A tyrosine stood out at the binding site of this DUF2442 domain-containing protein: it met one helix of a 93-residue minibinder, while its backbone bonded to a binder loop. Nearby, a short binder strand paired with two target strands. All structures and effects described here came from a computational model and remain unverified predictions.

Target sequence: MGASDAPPKPIDGRYHLTVGREYVVLELNVRSDGSSSLRIEHSPEDLAGLYSGKYFEQVSDIIPSQWSIEISQQAGLSLGPKEWISGDFWERMMERDPEAESSFEVTRDAITTEDPIP

Starting binder: SRNLANGGAVPGRVRKVDPEDMAPFLLDSFDANLDSIVAQYQRRIAELGHPDEALKQHLLNFLKKIRQYYIDRYGFTEEDLKAIFDRQVAKLN

Predicted complex (target, then binder):
């Protein structure tokens, strides 16, 4: 387990992300209908999940140097670390694969350091 | 407001803006996370050139794990999630 042996109490569990707070966009996905989802890590204890982009406003325009592009007629457009947007990375993350988790942390830290939250 | 209403490409940092009701926000997140797994299946069978029943069943288990997470963490019922879940599962066929 990450930082805790038990799930956290659900005080903030009903409101996964906080209105007014800034978040680093770790990955961006765009469907064929133009809708987007953003990968955001709310807490290091939880898997970095996807959230609809329509609930956010942009506050910086730095493109992370770690990002690659994947284009698929079936899946649409993905922008993010190459390891994350191709293959089975998130499946391995959901299974708590230690190598995937370590790779995530290194890449997350690099992206965050490049455009830190003030 | 510089809202991301149409889901345009947004590198860098974002700020969460106010939905009055967190249920639509979380349901849209549920849909986005399921869609990501479905997209993985679609890419892998496109590379194979044919459907893959074992892969489909494996990834369906992940969709069910995500559904259970939303039930356990946020208190949704299966009925609350059913329309989204069934629509995404149908994409595996």
């Amino acid at each position: 387990m990450g930082a805790s042996d038990a799930p956290p109490k659900p005080i903030d569990g009903r409101y996964h992300l906080t209105v007014g707070r800034e978040y680093v966009v770790l990955e961006l996905n765009v469907r064929s209908d133009g809708s987007s989802s953003l990968r955001i890590e709310h807490s290091p204890e939880d898997l970095a999940g996807l959230y609809s982009g329509k609930y956010f406003e942009q506050v910086s325009d730095i493109i992370p140097s770690q990002w690659s592009i994947e284009i698929s007629q079936q899946a649409g457009l993905s922008l993010g670390p190459k390891e994350w947007i191709s293959g089975d990375f998130w499946e391995r993350m959901m299974e708590r694969d230690p190598e995937a988790e370590s790779s995530f942390e290194v890449t997350r830290d690099a992206i965050t350091t490049e455009d830190p939250i003030p | 407001s510089r809202n991301l209403a149409n889901g345009g490409a947004v590198p860098g940092r974002v700020r969460k803006v106010d939905p009055e009701d967190m249920a639509p926000f979380l349901l849209d997140s549920f849909d986005a996370n399921l869609d990501s797994i479905v997209a993985q299946y679609q890419r892998r069978i496109a590379e194979l050139g044919h459907p893959d029943e074992a892969l489909k069943q494996h990834l369906l288990n992940f969709l069910k794990k995500i559904r259970q997470y939303y039930i356990d963490r946020y208190g949704f019922t299966e009925e609350d999630l059913k329309a989204i879940f069934d629509r995404q599962v149908a994409k595996l066929n």

Each mutant was built on, and compared with, the best design so far, called the reference. Changes always refer to the binder.

## Mutant 1: K16L

K16, on the binder strand, lay against target L17, T18, V19 and F56. Leucine was predicted to be very helpful, and this mutant became the reference. It kept those contacts and the backbone bonds to target G20 and R21, and added target Y55. This largely nonpolar patch probably suited a hydrocarbon better than a charge.

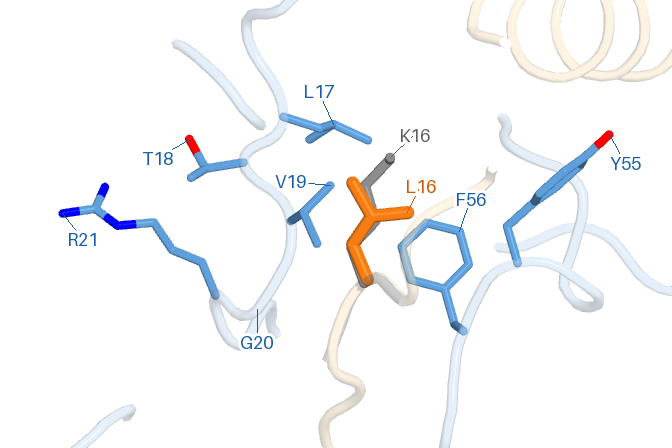
K16L near target L17, V19, Y55 and F56, with the old side chain gray, the new one orange and target residues blue. Only one of the repeated predictions is pictured each time, with dashes for its possible hydrogen bonds; the text counts only contacts that most of the models share.

## Mutant 2: H50R

Loop residue H50 had no lasting contact with the target. The change was predicted to be harmless but brought no gain, and was not kept. Arginine found no partner either, likely explaining the indifference.

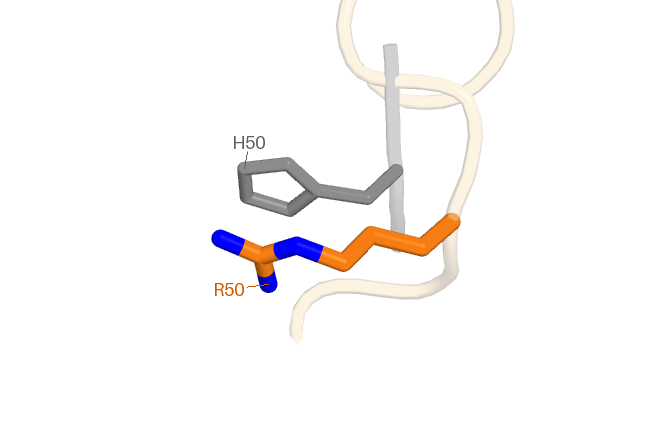
H50R, with no target residue close enough to draw.

## Mutant 3: R13L

On the strand, R13 formed salt bridges with target E22 and D115. Replacing it was predicted to be harmful. Leucine preserved the backbone bonds to target V59 and S60 but lost both bridges, suggesting that this acidic spot favored a positive charge.

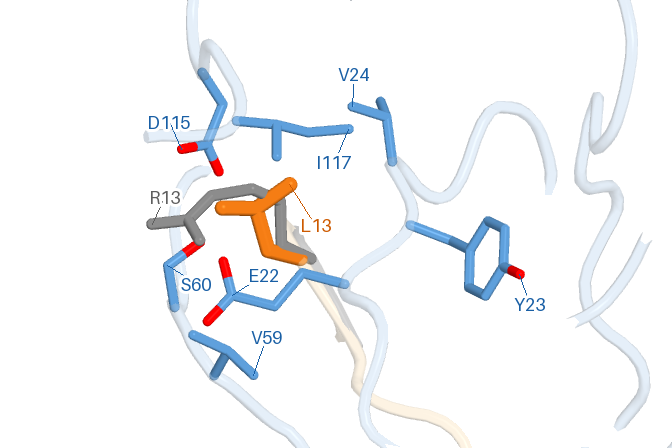
R13L beside target E22, V24 and D115.

## Mutant 4: R15Y, L16W, F25L

R15 bridged to target E22 and E57, L16 occupied the nonpolar patch, and first-helix F25 touched target L17, Y51, Y55 and F56. Together the changes were predicted to be very harmful. Tyrosine lost the bridges, tryptophan lost the backbone bonds to target G20 and R21, and leucine no longer reached target F56. A bulky tryptophan may have disturbed strand pairing, though no change was isolated here.

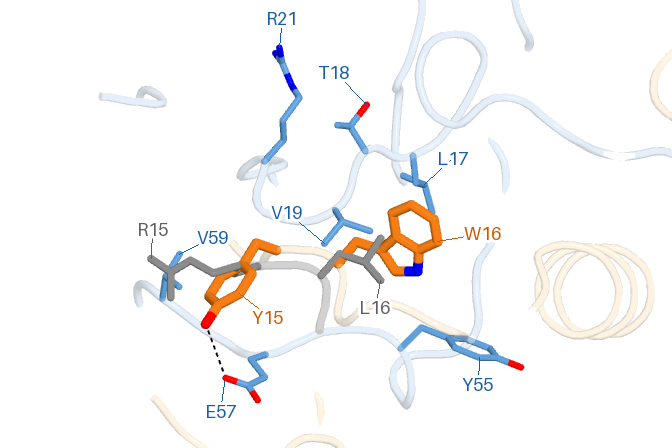
L16W and R15Y near target V19, R21, Y55 and E57.

## Mutant 5: G7Q

The backbone of loop residue G7 bonded to target Q58. Glutamine came out as neutral in the prediction and was not retained. It lost that bond and only grazed target G34 and S36, but new contacts from binder A9 and V10 may have compensated.

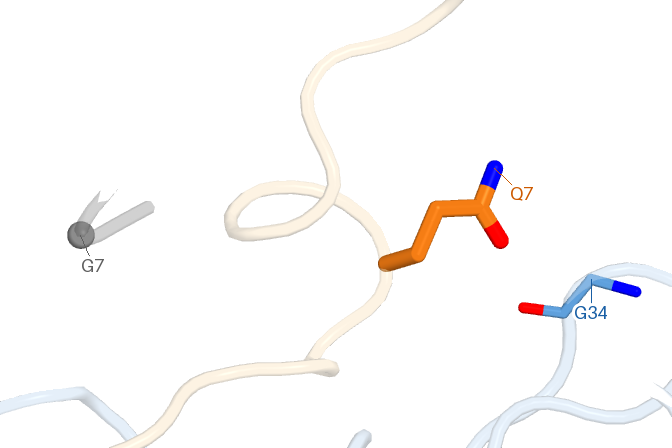
G7Q near target G34, with the old binder laid onto the new pose.

## Mutant 6: D18F, M22Y, Q40L

Loop residue D18 touched target V19; in the first helix, M22 had no steady partner and Q40 bonded to the backbone of target G87. The combination was predicted to be harmful. Phenylalanine met target Y55 and tyrosine reached target I11 and V19, while leucine lost the hydrogen bond. These contacts did not single out a cause.

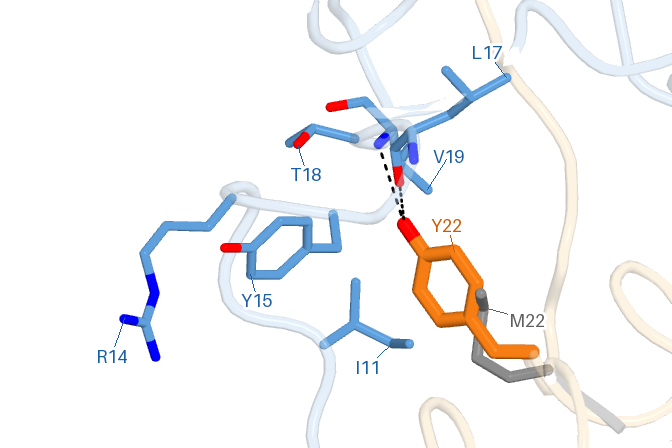
M22Y near target I11 and V19.

## Mutant 7: D28H

D28, in the first helix, made a salt bridge with target K54 and a hydrogen bond to target Y55. This single change was predicted to be very harmful. Histidine still touched both and bonded to the tyrosine, so the missing negative charge was the likely cause.

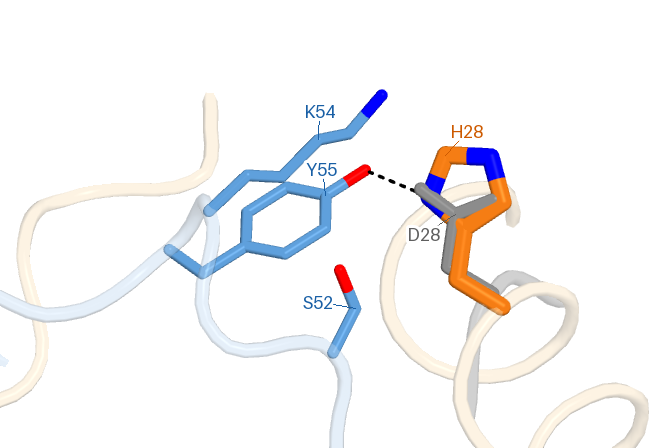
D28H beside target K54 and Y55.

## Mutant 8: R13M, L55R, F62Y

R13 held its two salt bridges; in the second helix, L55 had no steady contact and F62 rested on target E91, M94 and E95. The predicted effect was harmful. The new arginine bridged to target E91 and tyrosine bonded to target E95, but methionine lost both strand salt bridges, which perhaps outweighed those gains.

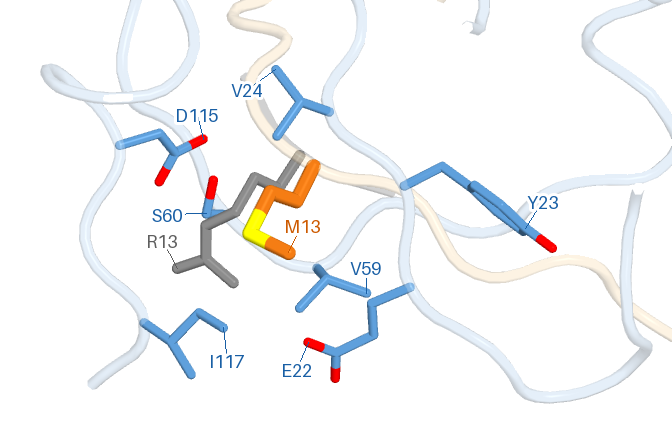
R13M beside target E22, D115 and I117.

## Mutant 9: P24Q

P24, in the first helix, bonded through its backbone to target Y55. Glutamine was predicted to be helpful and joined K16L in the reference. It only brushed that tyrosine, while binder L26 gained contact with target I11. Removing proline may have let the helix settle more favorably.

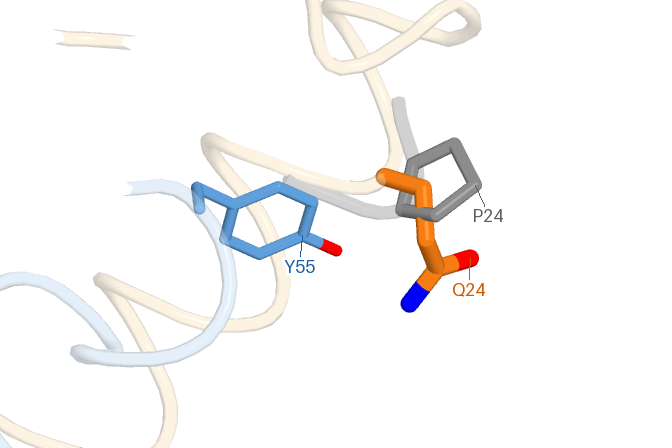
P24Q beside target Y55.

## Mutant 10: G12R

Just before the strand, G12 made backbone bonds to target V25 and S60. Arginine here was predicted to be harmful. It kept both bonds and added several contacts, including a salt bridge with target E114, but binder R13 lost packing against target Y23 and D115. The large side chain possibly crowded its neighbor.

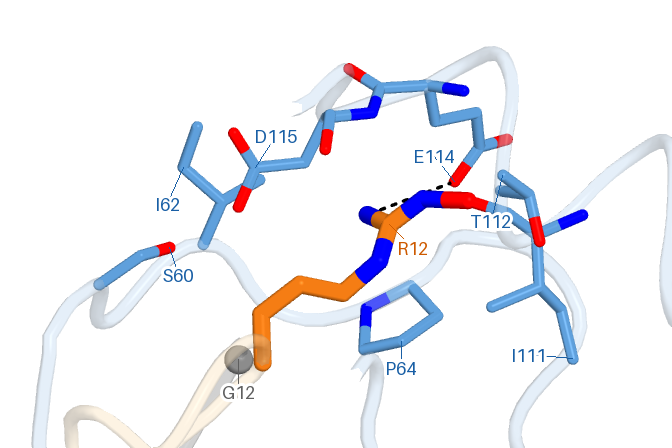
G12R near target I62, I111, E114 and D115.

## Mutant 11: V14S

Strand residue V14 nestled among target Y23, V25, L38, F56 and E57. Serine was predicted to be harmless, without improving on the reference. It packed only against target F56 but retained the backbone bond to target Y23, which may have mattered more than side-chain size.

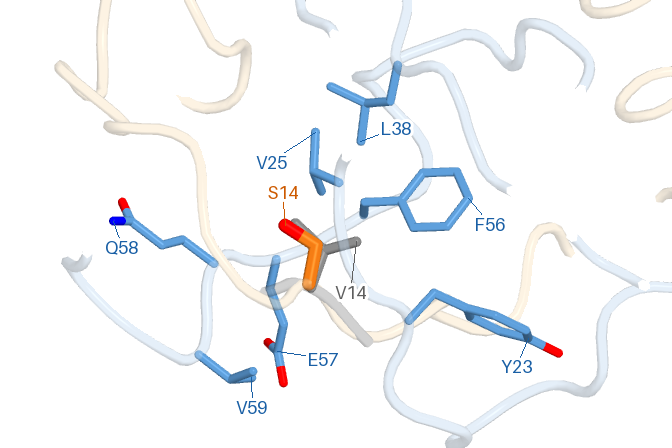
V14S among target Y23, V25, L38 and F56.

## Mutant 12: P11Y, L59V, F62I

Loop residue P11 touched target V25; in the second helix, L59 met target E91, and F62 met target E91, M94 and E95. The trio was predicted to be helpful, and all three entered the reference. Tyrosine lay against target Q58, D61, I63 and W67, with a backbone bond to Q58. Valine nearly lost contact, and isoleucine kept its predecessor's partners. The broader loop contact was a plausible but unisolated contributor.

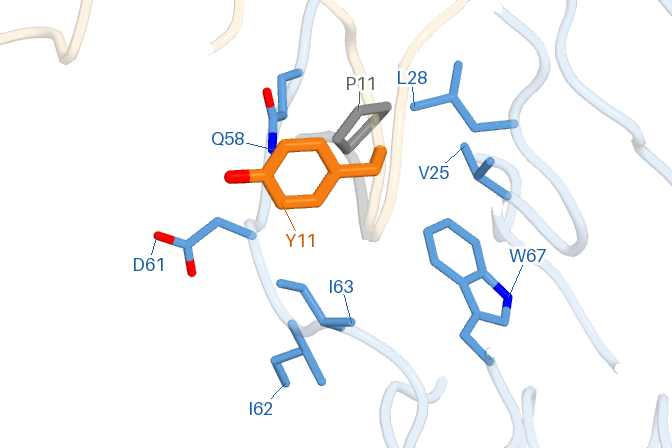
P11Y near target Q58, D61, I63 and W67.

## Mutant 13: L16M

L16 sat against target L17, T18, V19, Y55 and F56. Methionine made no clear predicted difference, so leucine stayed. The backbone bonds and all packing partners except target Y55 remained, suggesting that the patch accepted either aliphatic side chain.

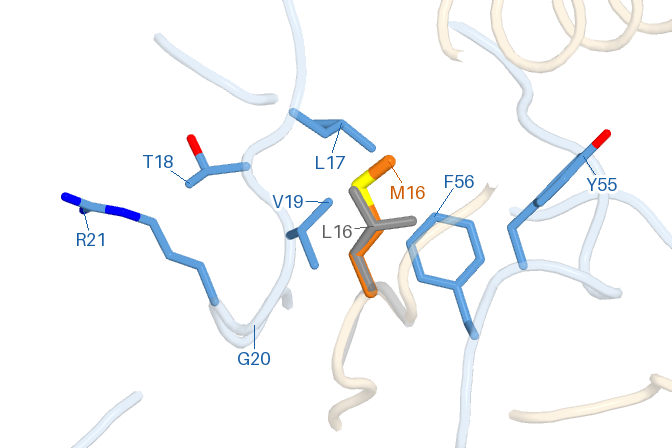
L16M near target L17, V19, Y55 and F56.

## Mutant 14: R15Y

R15 paired its charge with target E22 and E57. On its own, this change was predicted to be harmless, though it was not adopted. Tyrosine packed against both glutamates and hydrogen-bonded to target E57, apparently offsetting the lost bridges. This pointed toward L16W or F25L in mutant 4, although the reference had since changed.

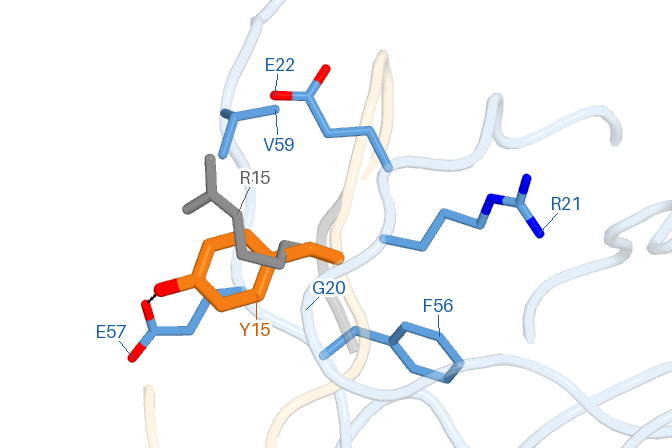
R15Y beside target E22 and E57.

## Mutant 15: R15Q, I62Y, Y69F

R15 bridged the same glutamates; in the second helix, I62 touched target E91, M94 and E95, and Y69 bonded to the backbone of target L47. Changing all three was predicted to be harmful. Glutamine lost the bridges and phenylalanine lost steady contact, although the new tyrosine bonded to target E95. Either loss, or the bulkier residue at binder position 62, could have contributed.

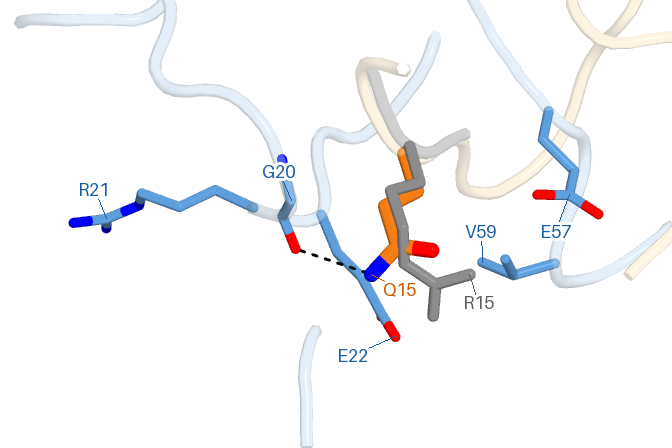
R15Q near target G20, E22 and E57.

## Mutant 16: R13K, D35P, R73H

All three original residues formed salt bridges: R13 with target E22 and D115, first-helix D35 with target R31, and second-helix R73 with target D46. A harmful effect was predicted. Of those bridges, only the one to target D115 survived. Lost charge pairs or a proline within the helix might have been responsible.

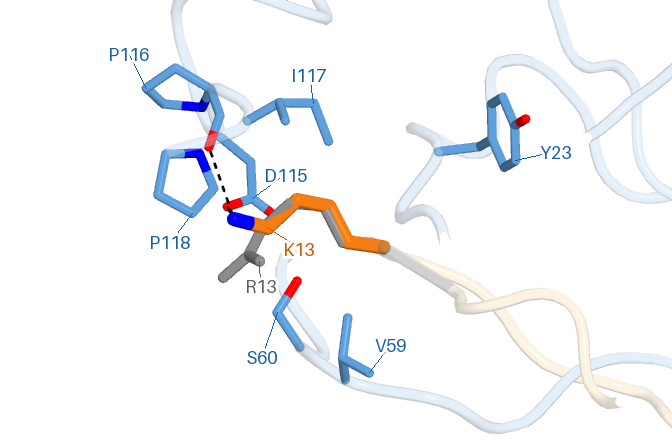
R13K near target S60, D115 and P116.

## What the predictions favored

Mutant 12 was the best design overall, carrying P11Y, K16L, P24Q, L59V and F62I. It was predicted to be far better than the start, with a confidently modelled interface.

Final binder: SRNLANGGAVYGRVRLVDPEDMAQFLLDSFDANLDSIVAQYQRRIAELGHPDEALKQHVLNILKKIRQYYIDRYGFTEEDLKAIFDRQVAKLN

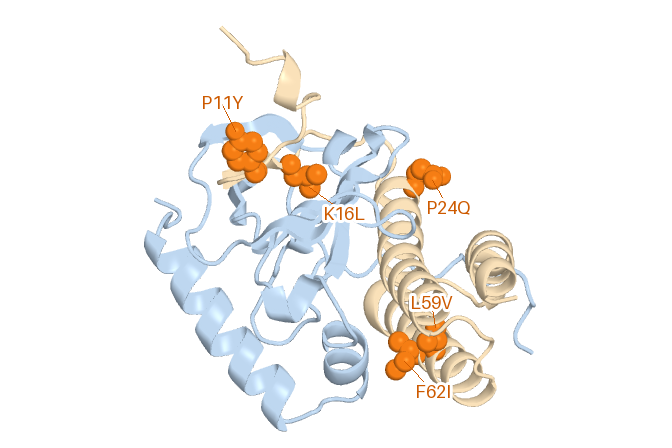
The final complex, with the target pale blue, the binder pale orange and side chains that differ from the start as orange spheres.

The predictions favored a binder whose residues 12 to 17 paired with the target backbone, with glycine at 12, arginine at 13 facing target E22 and D115, and leucine or methionine at 16. Binder position 14 tolerated serine, and 15 tolerated tyrosine. In the first helix, they favored glutamine over proline at 24 and aspartate at 28, beside target K54 and Y55. Support for binder Y11, F25, I62 and Y69 came only from combined changes.

The clearest things to avoid were lysine at binder position 16, arginine at 12, and loss of the charge at 13 or 28. Extra contacts alone did not ensure better predicted binding.